Researcher: The target is the HTH OST-type domain-containing protein from Moraxella lacunata: MERDLRKKPSFAKVLKIVHDVIIDYRGLNEWTSINLLAIEIAKRNPDLNPRIFGYQNIQEIIKAIDSKYFELDTDKTQIKLLSIKEK

The starting antibody Fv, numbered sequentially along each chain (H: and L:), is: VH: EVQLVESGGSVVQPGRALRLSCAASGITLSSGRSYWVRQAPGKGLEWLGYIGASDNNKYYADSVKGRFTISRDNSKNTLYLQMNSLRIEDTAVYYCAKAVYYTGSPITYIVVWGQGTTVTVSS VL: QSVLTQPRSVSGSPGQSVTISCTGTSSDVEDDDDVSWYQQHPGKAPKFMIYDDSKRASGVPDRFSGSKSGNTASLIISGLQAEDEADYYCSSWNYGIAEVFGGGTQLTVL

The predicted pose of the binder on its target:
Amino acid sequence: MERDLRKKPSFAKVLKIVHDVIIDYRGLNEWTSINLLAIEIAKRNPDLNPRIFGYQNIQEIIKAIDSKYFELDTDKTQIKLLSIKEK
Amino acid sequence: EVQLVESGGSVVQPGRALRLSCAASGITLSSGRSYWVRQAPGKGLEWLGYIGASDNNKYYADSVKGRFTISRDNSKNTLYLQMNSLRIEDTAVYYCAKAVYYTGSPITYIVVWGQGTTVTVSS
Amino acid sequence: QSVLTQPRSVSGSPGQSVTISCTGTSSDVEDDDDVSWYQQHPGKAPKFMIYDDSKRASGVPDRFSGSKSGNTASLIISGLQAEDEADYYCSSWNYGIAEVFGGGTQLTVL
């Protein structure tokens, strides 16, 4: 809920925000640069403040994703949206 | 006001091709995802695919992959569905729809729908 | 498409309440997927009604409400009116694809 914006974003809400941007620009099973993704998330969500949610920046929010729907590369510079069948 | 208007639906024989158009006004299609959704007579809504903000970001349902192509002409603010190798089961009303941000949400929803255009595939 | 299961039909009398369920297979709905609801009158395009499980779109009467519990989302229509007779579709995020629809529920107002 909007009233909870003063807390860390819920894991589910973070996943949906990231998913929404990825499917606009890359789609399933394609690597997306975390830096470019963070820039686009910031453009779409000007009220999102990572520090209020306990992160230094949006990149750190993305790097903290631990979900069956996403895969981070070894260097944590890219993220991939997986199909549910891969889990 | 925001409007999507589909056109190009007709009666065609199996194996033929048909191109549908969706003209948008009051909203810019290249700002995000645009969808094609169809509805066979007496049946439910079937998602067909989308084109994202990038022309290269396209996704198709398995039922139409390889036969249908979604494209967009940004200068005309128009979405297209090219349907090849049409089958009787492709008979449906075809809708275009647009994902937009909606009040109080940091994500998009499919809010704007066209009126639909009818494709009938019969011998 | 992903399986979102809705009852084929429901009915109610004017002034009554009805509930239309939408149950995901596996954990699609339970994984806090945003559930949306659409109303479709015969011969018309779907109309965006409910989003984020329970928020009403602009102009939607407050007799329409949505909820989610576990793997089941519900559309509740109170104070039924004749114009509520329509088909209703749930839709949710499928992280493997952009959007999926339930099979639809035909509401009859008797």
């Amino acid at each position: 809920m909007e009233r909870d914006l003063r807390k860390k974003p819920s894991f589910a809400k973070v996943l949906k925000i990231v998913h929404d941007v990825i499917i606009d620009y890359r789609g399933l099973n394609e690597w997306t640069s975390i830096n470019l993704l963070a820039i686009e998330i910031a453009k779409r969500n000007p009220d999102l403040n990572p520090r209020i949610f306990g992160y230094q920046n949006i990149q750190e929010i993305i790097k903290a994703i631990d979900s069956k729907y996403f895969e981070l590369d070894t260097d944590k510079t890219q993220i991939k949206l997986l199909s549910i069948k891969e889990k | 006001e925001v409007q999507l208007v589909e056109s190009g639906g007709s009666v065609v024989q199996p194996g033929r091709a048909l191109r549908l158009s969706c003209a948008a006004s009051g909203i810019t299609l290249s700002s995000g995802r645009s969808y094609w959704v169809r509805q066979a007579p007496g049946k439910g809504l079937e998602w067909l695919g989308y084109i994202g903000a990038s022309d290269n970001n396209k996704y198709y349902a398995d039922s139409v992959k390889g036969r249908f192509t979604i494209s967009r002409d940004n200068s005309k603010n128009t979405l297209y569905l090219q349907m090849n190798s049409l089958r009787i089961e492709d008979t449906a009303v075809y809708y275009c729809a647009k994902a937009v941000y909606y009040t109080g949400s940091p994500i998009t929803y499919i809010v704007v729908w066209g009126q639909g255009t009818t494709v009938t595939v019969s011998s | 498409q992903s399986v979102l299961t809705q009852p084929r039909s429901v009915s109610g009398s004017p002034g009554q309440s009805v509930t239309i369920s939408c149950t995901g297979t596996s954990s699609d709905v339970e994984d806090d997927d945003d559930v949306s609801w659409y109303q479709q009158h015969p011969g018309k395009a779907p109309k965006f009604m409910i989003y984020d499980d329970s928020k009403r779109a602009s102009g939607v009467p407050d007799r329409f409400s949505g909820s989610k519990s576990g793997n089941t989302a519900s559309l509740i229509i109170s104070g039924l009116q004749a114009e509520d007779e329509a088909d209703y579709y749930c839709s949710s995020w499928n992280y493997g694809i952009a959007e999926v629809f339930g099979g639809g529920t035909q509401l009859t107002v008797l």

Modeller: Every structure and effect here comes from comparing computed predictions, and none is measured.

Researcher: Predict how L:D33W, L:Y95L and L:G96M affect complex formation. L:Asp33 grazes the target's Lys16, L:Tyr95 packs against its Leu15, Lys16, His19 and Tyr69, and L:Gly96 brushes Leu28 and Leu82 through Ile84.

Modeller: Complex formation is predicted to be about the same, so the starting design remains the reference, our best so far. L:Trp33 still only grazes Lys16. L:Leu95 keeps His19 and Tyr69, adding a backbone hydrogen bond to His19, while L:Met96 also reaches Tyr69. These gains may offset the lost aromatic packing.

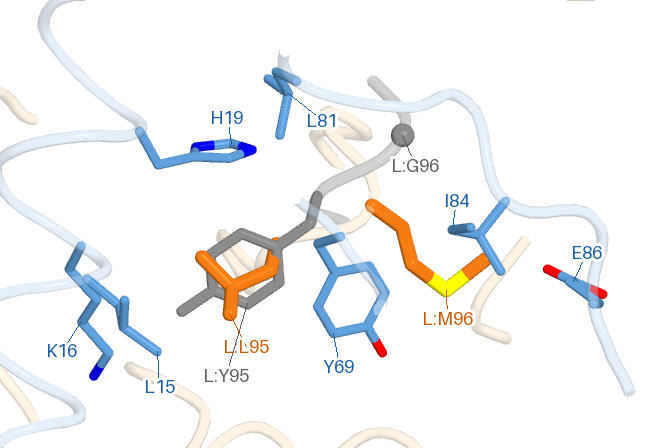
L:Y95L and L:G96M near the target's Leu15, His19 and Tyr69, with old side chains gray, new ones orange and target residues blue. Here and below, any dashes link polar atoms that lie close in one sampled model; the text follows the consensus of the predictions, so the two can differ.

Researcher: Do H:G32D and L:N94H reduce binding? H:Gly32 skims the target's Asp24, and L:Asn94 has no stable contact.

Modeller: Yes, predicted binding falls, and no reliable pose emerges. A carboxylate beside Asp24 could be repelled, though L:His94 may also contribute.

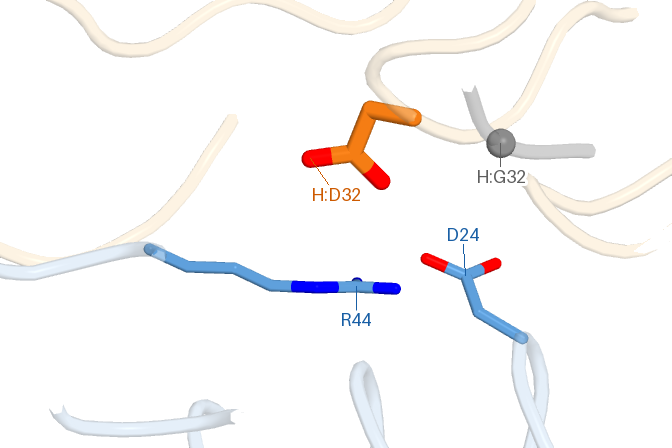
H:G32D with the target's Asp24 and Arg44.

Researcher: Is a variant with H:R33Y, H:Y101D and L:Y95R worth pursuing? H:Arg33 forms salt bridges with the target's Asp20 and Asp24 and lies against Ile23. H:Tyr101 grazes Arg44, and L:Tyr95 has its four packing partners.

Modeller: No, it is predicted to bind far worse, with its placement uncertain. Tyrosine cannot replace arginine's charge pairing with two aspartates, which is a plausible cause among the three changes.

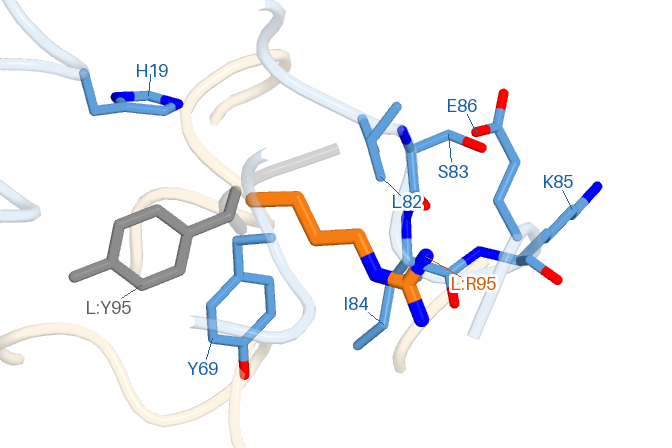
L:Y95R, overlaid on the reference pose, near the target's His19 and Tyr69.

Researcher: What happens to binding with H:G32S, H:P106H and L:G96T? Both glycines touch the target only lightly, and H:Pro106 rests on its Lys13 and Ile17.

Modeller: Predicted binding increases, and this becomes the reference. H:His106 packs against Ile17, Asn45 and Leu48 and hydrogen-bonds to Asn45. H:Ser32 grazes Asp24 and Arg44, L:Thr96 meets Ile84, and H:Ser54 gains contact with Asp24 and Tyr25. Histidine's polar ring may suit a patch mixing hydrophobic and amide groups, but its share is not isolated.

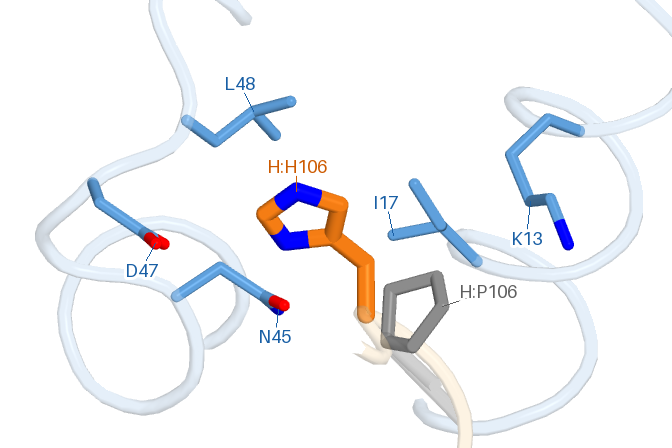
H:P106H with the target's Lys13, Ile17, Asn45 and Leu48.

Researcher: How do H:H106Y, H:I107V and H:T108R affect complex formation? Next to H:His106 and its Asn45 bond, H:Ile107 packs against the target's Lys16, Ile17 and Asp20, and H:Thr108 hydrogen-bonds to Asp20 through backbone and side chain.

Modeller: It is predicted to be essentially unaffected, so the reference stays. H:Tyr106 loses Asn45, while H:Val107 keeps the same partners. H:Arg108 gains a salt bridge to Asp20 but approaches the like-charged Arg44, so gains and losses may cancel.

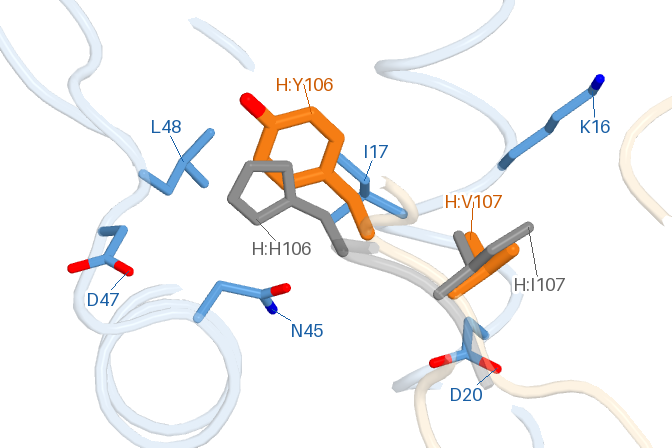
H:H106Y and H:I107V with the target's Lys16, Ile17, Asp20 and Asn45.

Researcher: Do H:N57S, H:T108K and L:Y95H reduce binding? H:Asn57 hydrogen-bonds to the target backbone at Ile23, Arg26 and Gly27. H:Thr108 holds Asp20, and L:Tyr95 spans Leu15, Lys16, His19 and Tyr69.

Modeller: Yes, sharply in the prediction, which finds no convincing pose. Serine is probably too short to reproduce the amide's bonds, and histidine offers less packing surface than tyrosine.

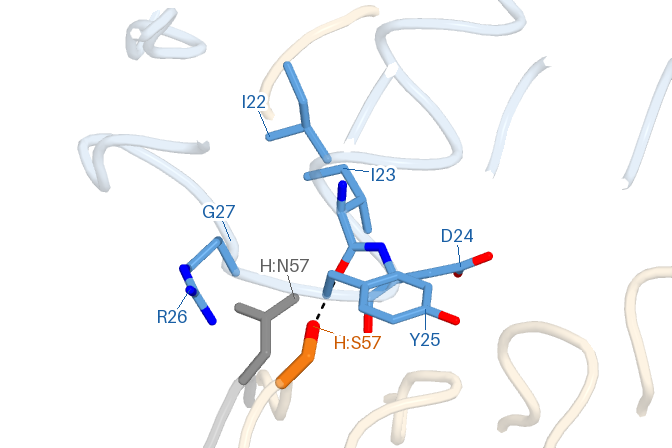
H:N57S beside the target's Ile23, Arg26 and Gly27.

Researcher: Are H:S54T, H:Y102P and L:D31T worth pursuing? H:Ser54 shares a backbone hydrogen bond with the target's Asp24 and touches Tyr25. The other two have no persistent contacts in this reference.

Modeller: Yes, the variant is predicted to bind better and becomes the reference. H:Thr54 stays against Tyr25, and L:Thr31 and L:Glu30 now pack against Tyr69, though H:Asn57 loses some contacts. H:Pro102 makes no lasting contact. Added packing or a stiffer loop might help, but the cause is unclear.

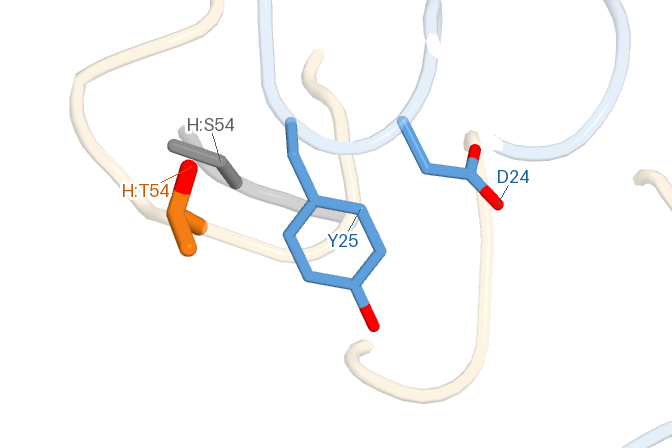
H:S54T with the target's Asp24 and Tyr25.

Researcher: What happens with H:R33N, H:H106L and L:I97V? H:Arg33 bridges the target's Asp20 and Asp24, H:His106 contacts Ile17, Asn45 and Leu48, and L:Ile97 lies against Ile23 and Leu28.

Modeller: Predicted binding decreases greatly, leaving no dependable pose. Asparagine lacks arginine's charge and reach, which could matter at this acidic patch, although the other mutations also alter contacting residues.

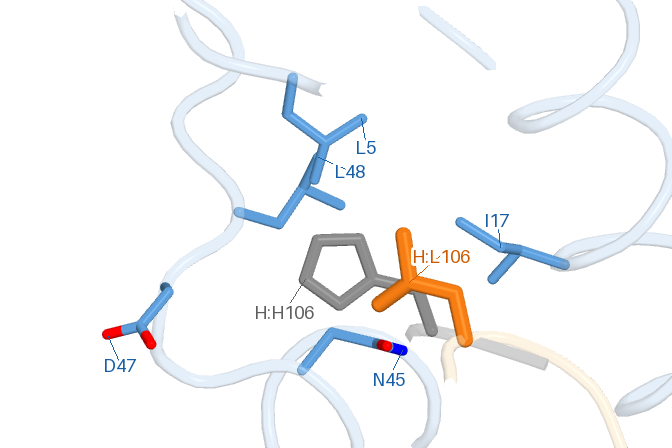
H:H106L near the target's Ile17, Asn45 and Leu48.

Researcher: Predict the effect of H:I110L and L:T96K on complex formation. H:Ile110 has no regular target contact, and the L:Thr96 backbone now hydrogen-bonds to the target's His19.

Modeller: Complex formation is predicted to be favoured, making this the reference. H:Leu110 stays out of contact and L:Lys96 only brushes Ile84. Elsewhere, H:Ile107 and L:Asp33 gain Lys13 and H:Asn57 regains Gly27, while L:Glu30 loses Ser67 and Tyr69. Any benefit seems indirect, perhaps through loop positioning.

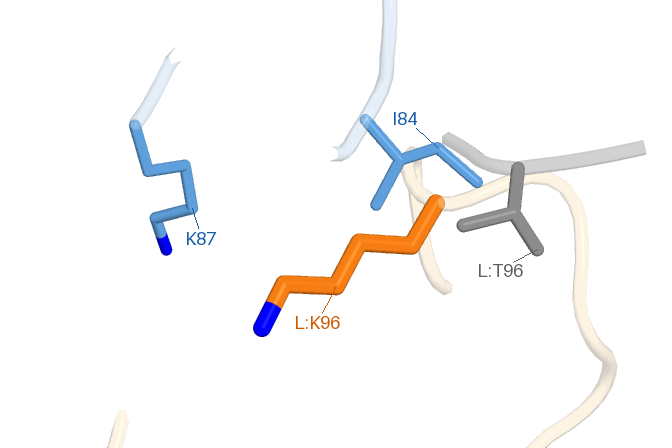
L:T96K near the target's Ile84 and Lys87.

Researcher: Do H:R33G, H:A53E and L:Y95W reduce binding? H:Arg33 pairs with the target's two aspartates, and H:Ala53 sits against Asp24 and Tyr25. L:Tyr95 now supplements its packing with a hydrogen bond to the Ala12 backbone.

Modeller: Yes, the predicted loss is large and the pose unresolved. Removing a positive charge and adding a negative one beside Asp24 probably both hurt, and tryptophan may fit poorly.

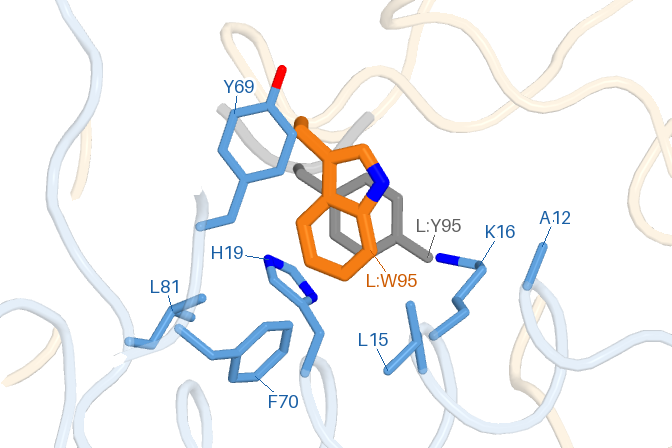
L:Y95W with the target's Ala12, Leu15, His19 and Tyr69.

Researcher: Is the variant with H:Y101F, L:Y95F and L:K96W worth pursuing? H:Tyr101 now packs against the target's Arg44, L:Tyr95 bonds to Ala12, and L:Lys96 skims Ile84.

Modeller: No, it is predicted to bind much worse. H:Phe101 keeps Arg44 and L:Trp96 packs against Ile84. L:Phe95 loses Ala12 and Lys16 while gaining Phe70 and Leu81. The missing hydroxyl may matter in this reference, but leucine was tolerated here in an earlier combination, so that explanation is incomplete.

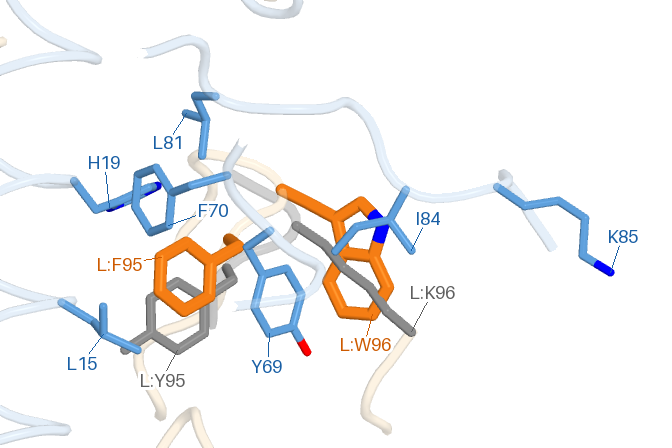
L:Y95F and L:K96W with the target's Leu15, Phe70, Leu81 and Ile84.

Researcher: What happens to binding with H:T54S, H:I107V and L:I97V? H:Thr54 contacts the target's Asp24 and Tyr25, H:Ile107 covers Lys13, Lys16 and Ile17, and L:Ile97 touches Leu28 and Leu81.

Modeller: Predicted binding decreases, so we keep the reference. H:Ser54 retains its contacts, but H:Val107 loses Lys13 and L:Val97 loses Leu81. Each side chain is one carbon smaller, so thinner packing may add up, even though H:I107V was tolerated in an earlier variant.

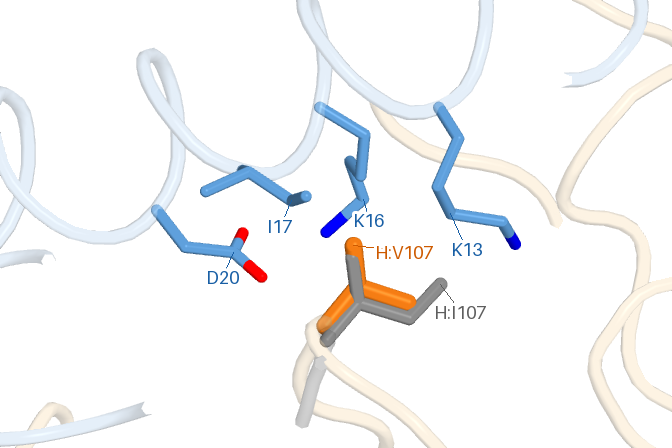
H:I107V with the target's Lys13, Lys16 and Ile17.

Researcher: Predict complex formation with H:Y101A, L:D34G and L:Y95E. H:Tyr101 rests on the target's Arg44, L:Asp34 forms a salt bridge with Lys16, and L:Tyr95 sits between Leu15, His19 and Tyr69.

Modeller: It is predicted to be strongly disfavoured, with no trustworthy pose. Two aromatic rings and a salt bridge go together, and glutamate probably suits the partly hydrophobic site around Leu15 poorly.

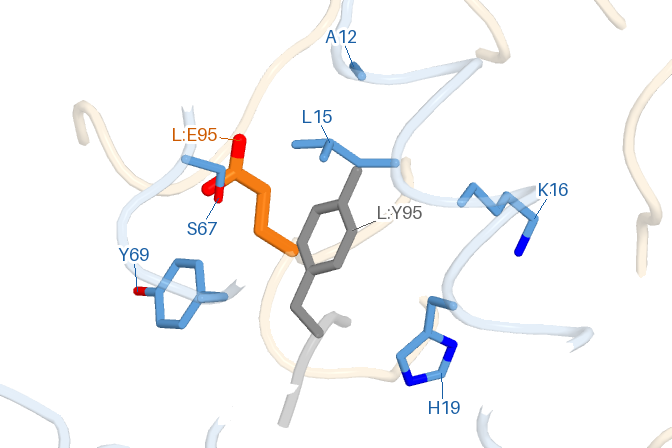
L:Y95E near the target's Leu15, Lys16, His19 and Tyr69.

Researcher: Do H:S31T, H:A53L and L:Y95H reduce binding? The H:Ser31 backbone hydrogen-bonds to the target's Arg44, H:Ala53 meets Asp24 and Tyr25, and L:Tyr95 reaches from Ala12 to Tyr69.

Modeller: Yes, predicted binding drops steeply. H:Thr31 loses Arg44, and L:His95 keeps only Tyr69. H:Leu53 retains its partners, but H:Thr54 and H:Asn57 lose bonds to Asp24 and Arg26. The smaller ring may underfill its site while leucine nudges the neighbouring loop.

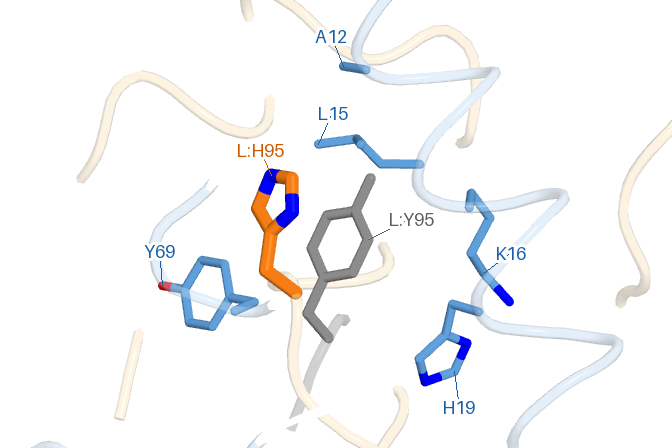
L:Y95H with the target's Ala12, Leu15, His19 and Tyr69.

Researcher: Are H:Y101T, H:T108S and L:Y95K worth pursuing? H:Tyr101 lies against the target's Arg44, H:Thr108 bonds to and packs against Asp20, and L:Tyr95 fills its site beside His19.

Modeller: No, the variant is predicted to bind far worse. H:Thr101 loses Arg44, H:Ser108 keeps its hydrogen bonds without the packing, and L:Lys95 touches only Tyr69. Lost packing at all three positions is a likely reason, and lysine may also be unwelcome near Lys16.

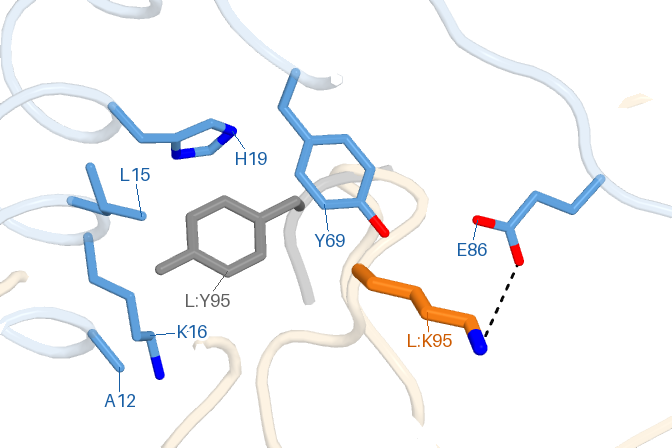
L:Y95K with the target's Leu15, Lys16, His19 and Tyr69.

Researcher: Which design is best overall?

Modeller: The reference reached with H:I110L and L:T96K, which has a confidently modelled interface and is predicted to bind far better than the start. It carries H:G32S, H:S54T, H:Y102P, H:P106H, H:I110L, L:D31T and L:G96K: VH: EVQLVESGGSVVQPGRALRLSCAASGITLSSSRSYWVRQAPGKGLEWLGYIGATDNNKYYADSVKGRFTISRDNSKNTLYLQMNSLRIEDTAVYYCAKAVYPTGSHITYLVVWGQGTTVTVSS VL: QSVLTQPRSVSGSPGQSVTISCTGTSSDVETDDDVSWYQQHPGKAPKFMIYDDSKRASGVPDRFSGSKSGNTASLIISGLQAEDEADYYCSSWNYKIAEVFGGGTQLTVL

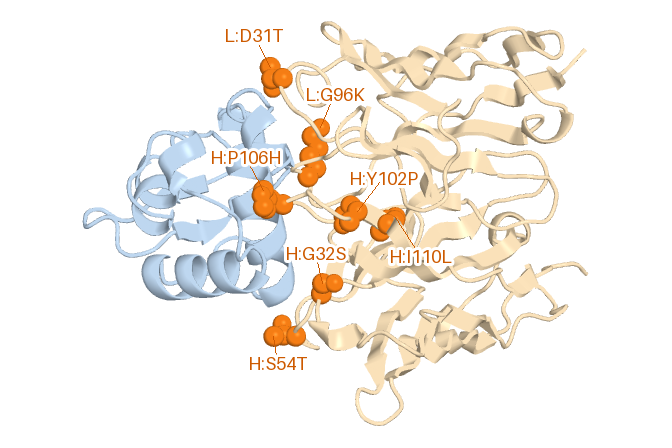
The final complex, with the target pale blue, the binder pale orange and side chains changed from the start as orange spheres.

Researcher: What does this target want from a binder?

Modeller: The predictions favour matching the charges along its helix: H:Arg33 against the target's Asp20 and Asp24, and L:Asp34 and L:Asp52 against Lys16 and Lys13. They favour hydrogen bonds from H:Thr108 to Asp20, H:Asn57 to the backbone around Arg26, and H:His106 to Asn45. Packing comes from aromatic L:Tyr95 and L:Trp93 around His19, H:Tyr101 on Arg44, and isoleucines at H:107 and L:97.

They argue against removing H:Arg33, placing acids near Asp24, or trimming several packing residues together. Every variant replacing L:Tyr95 fares far worse, except the one with leucine. Since mutations always come in groups, these preferences for individual positions remain inferences.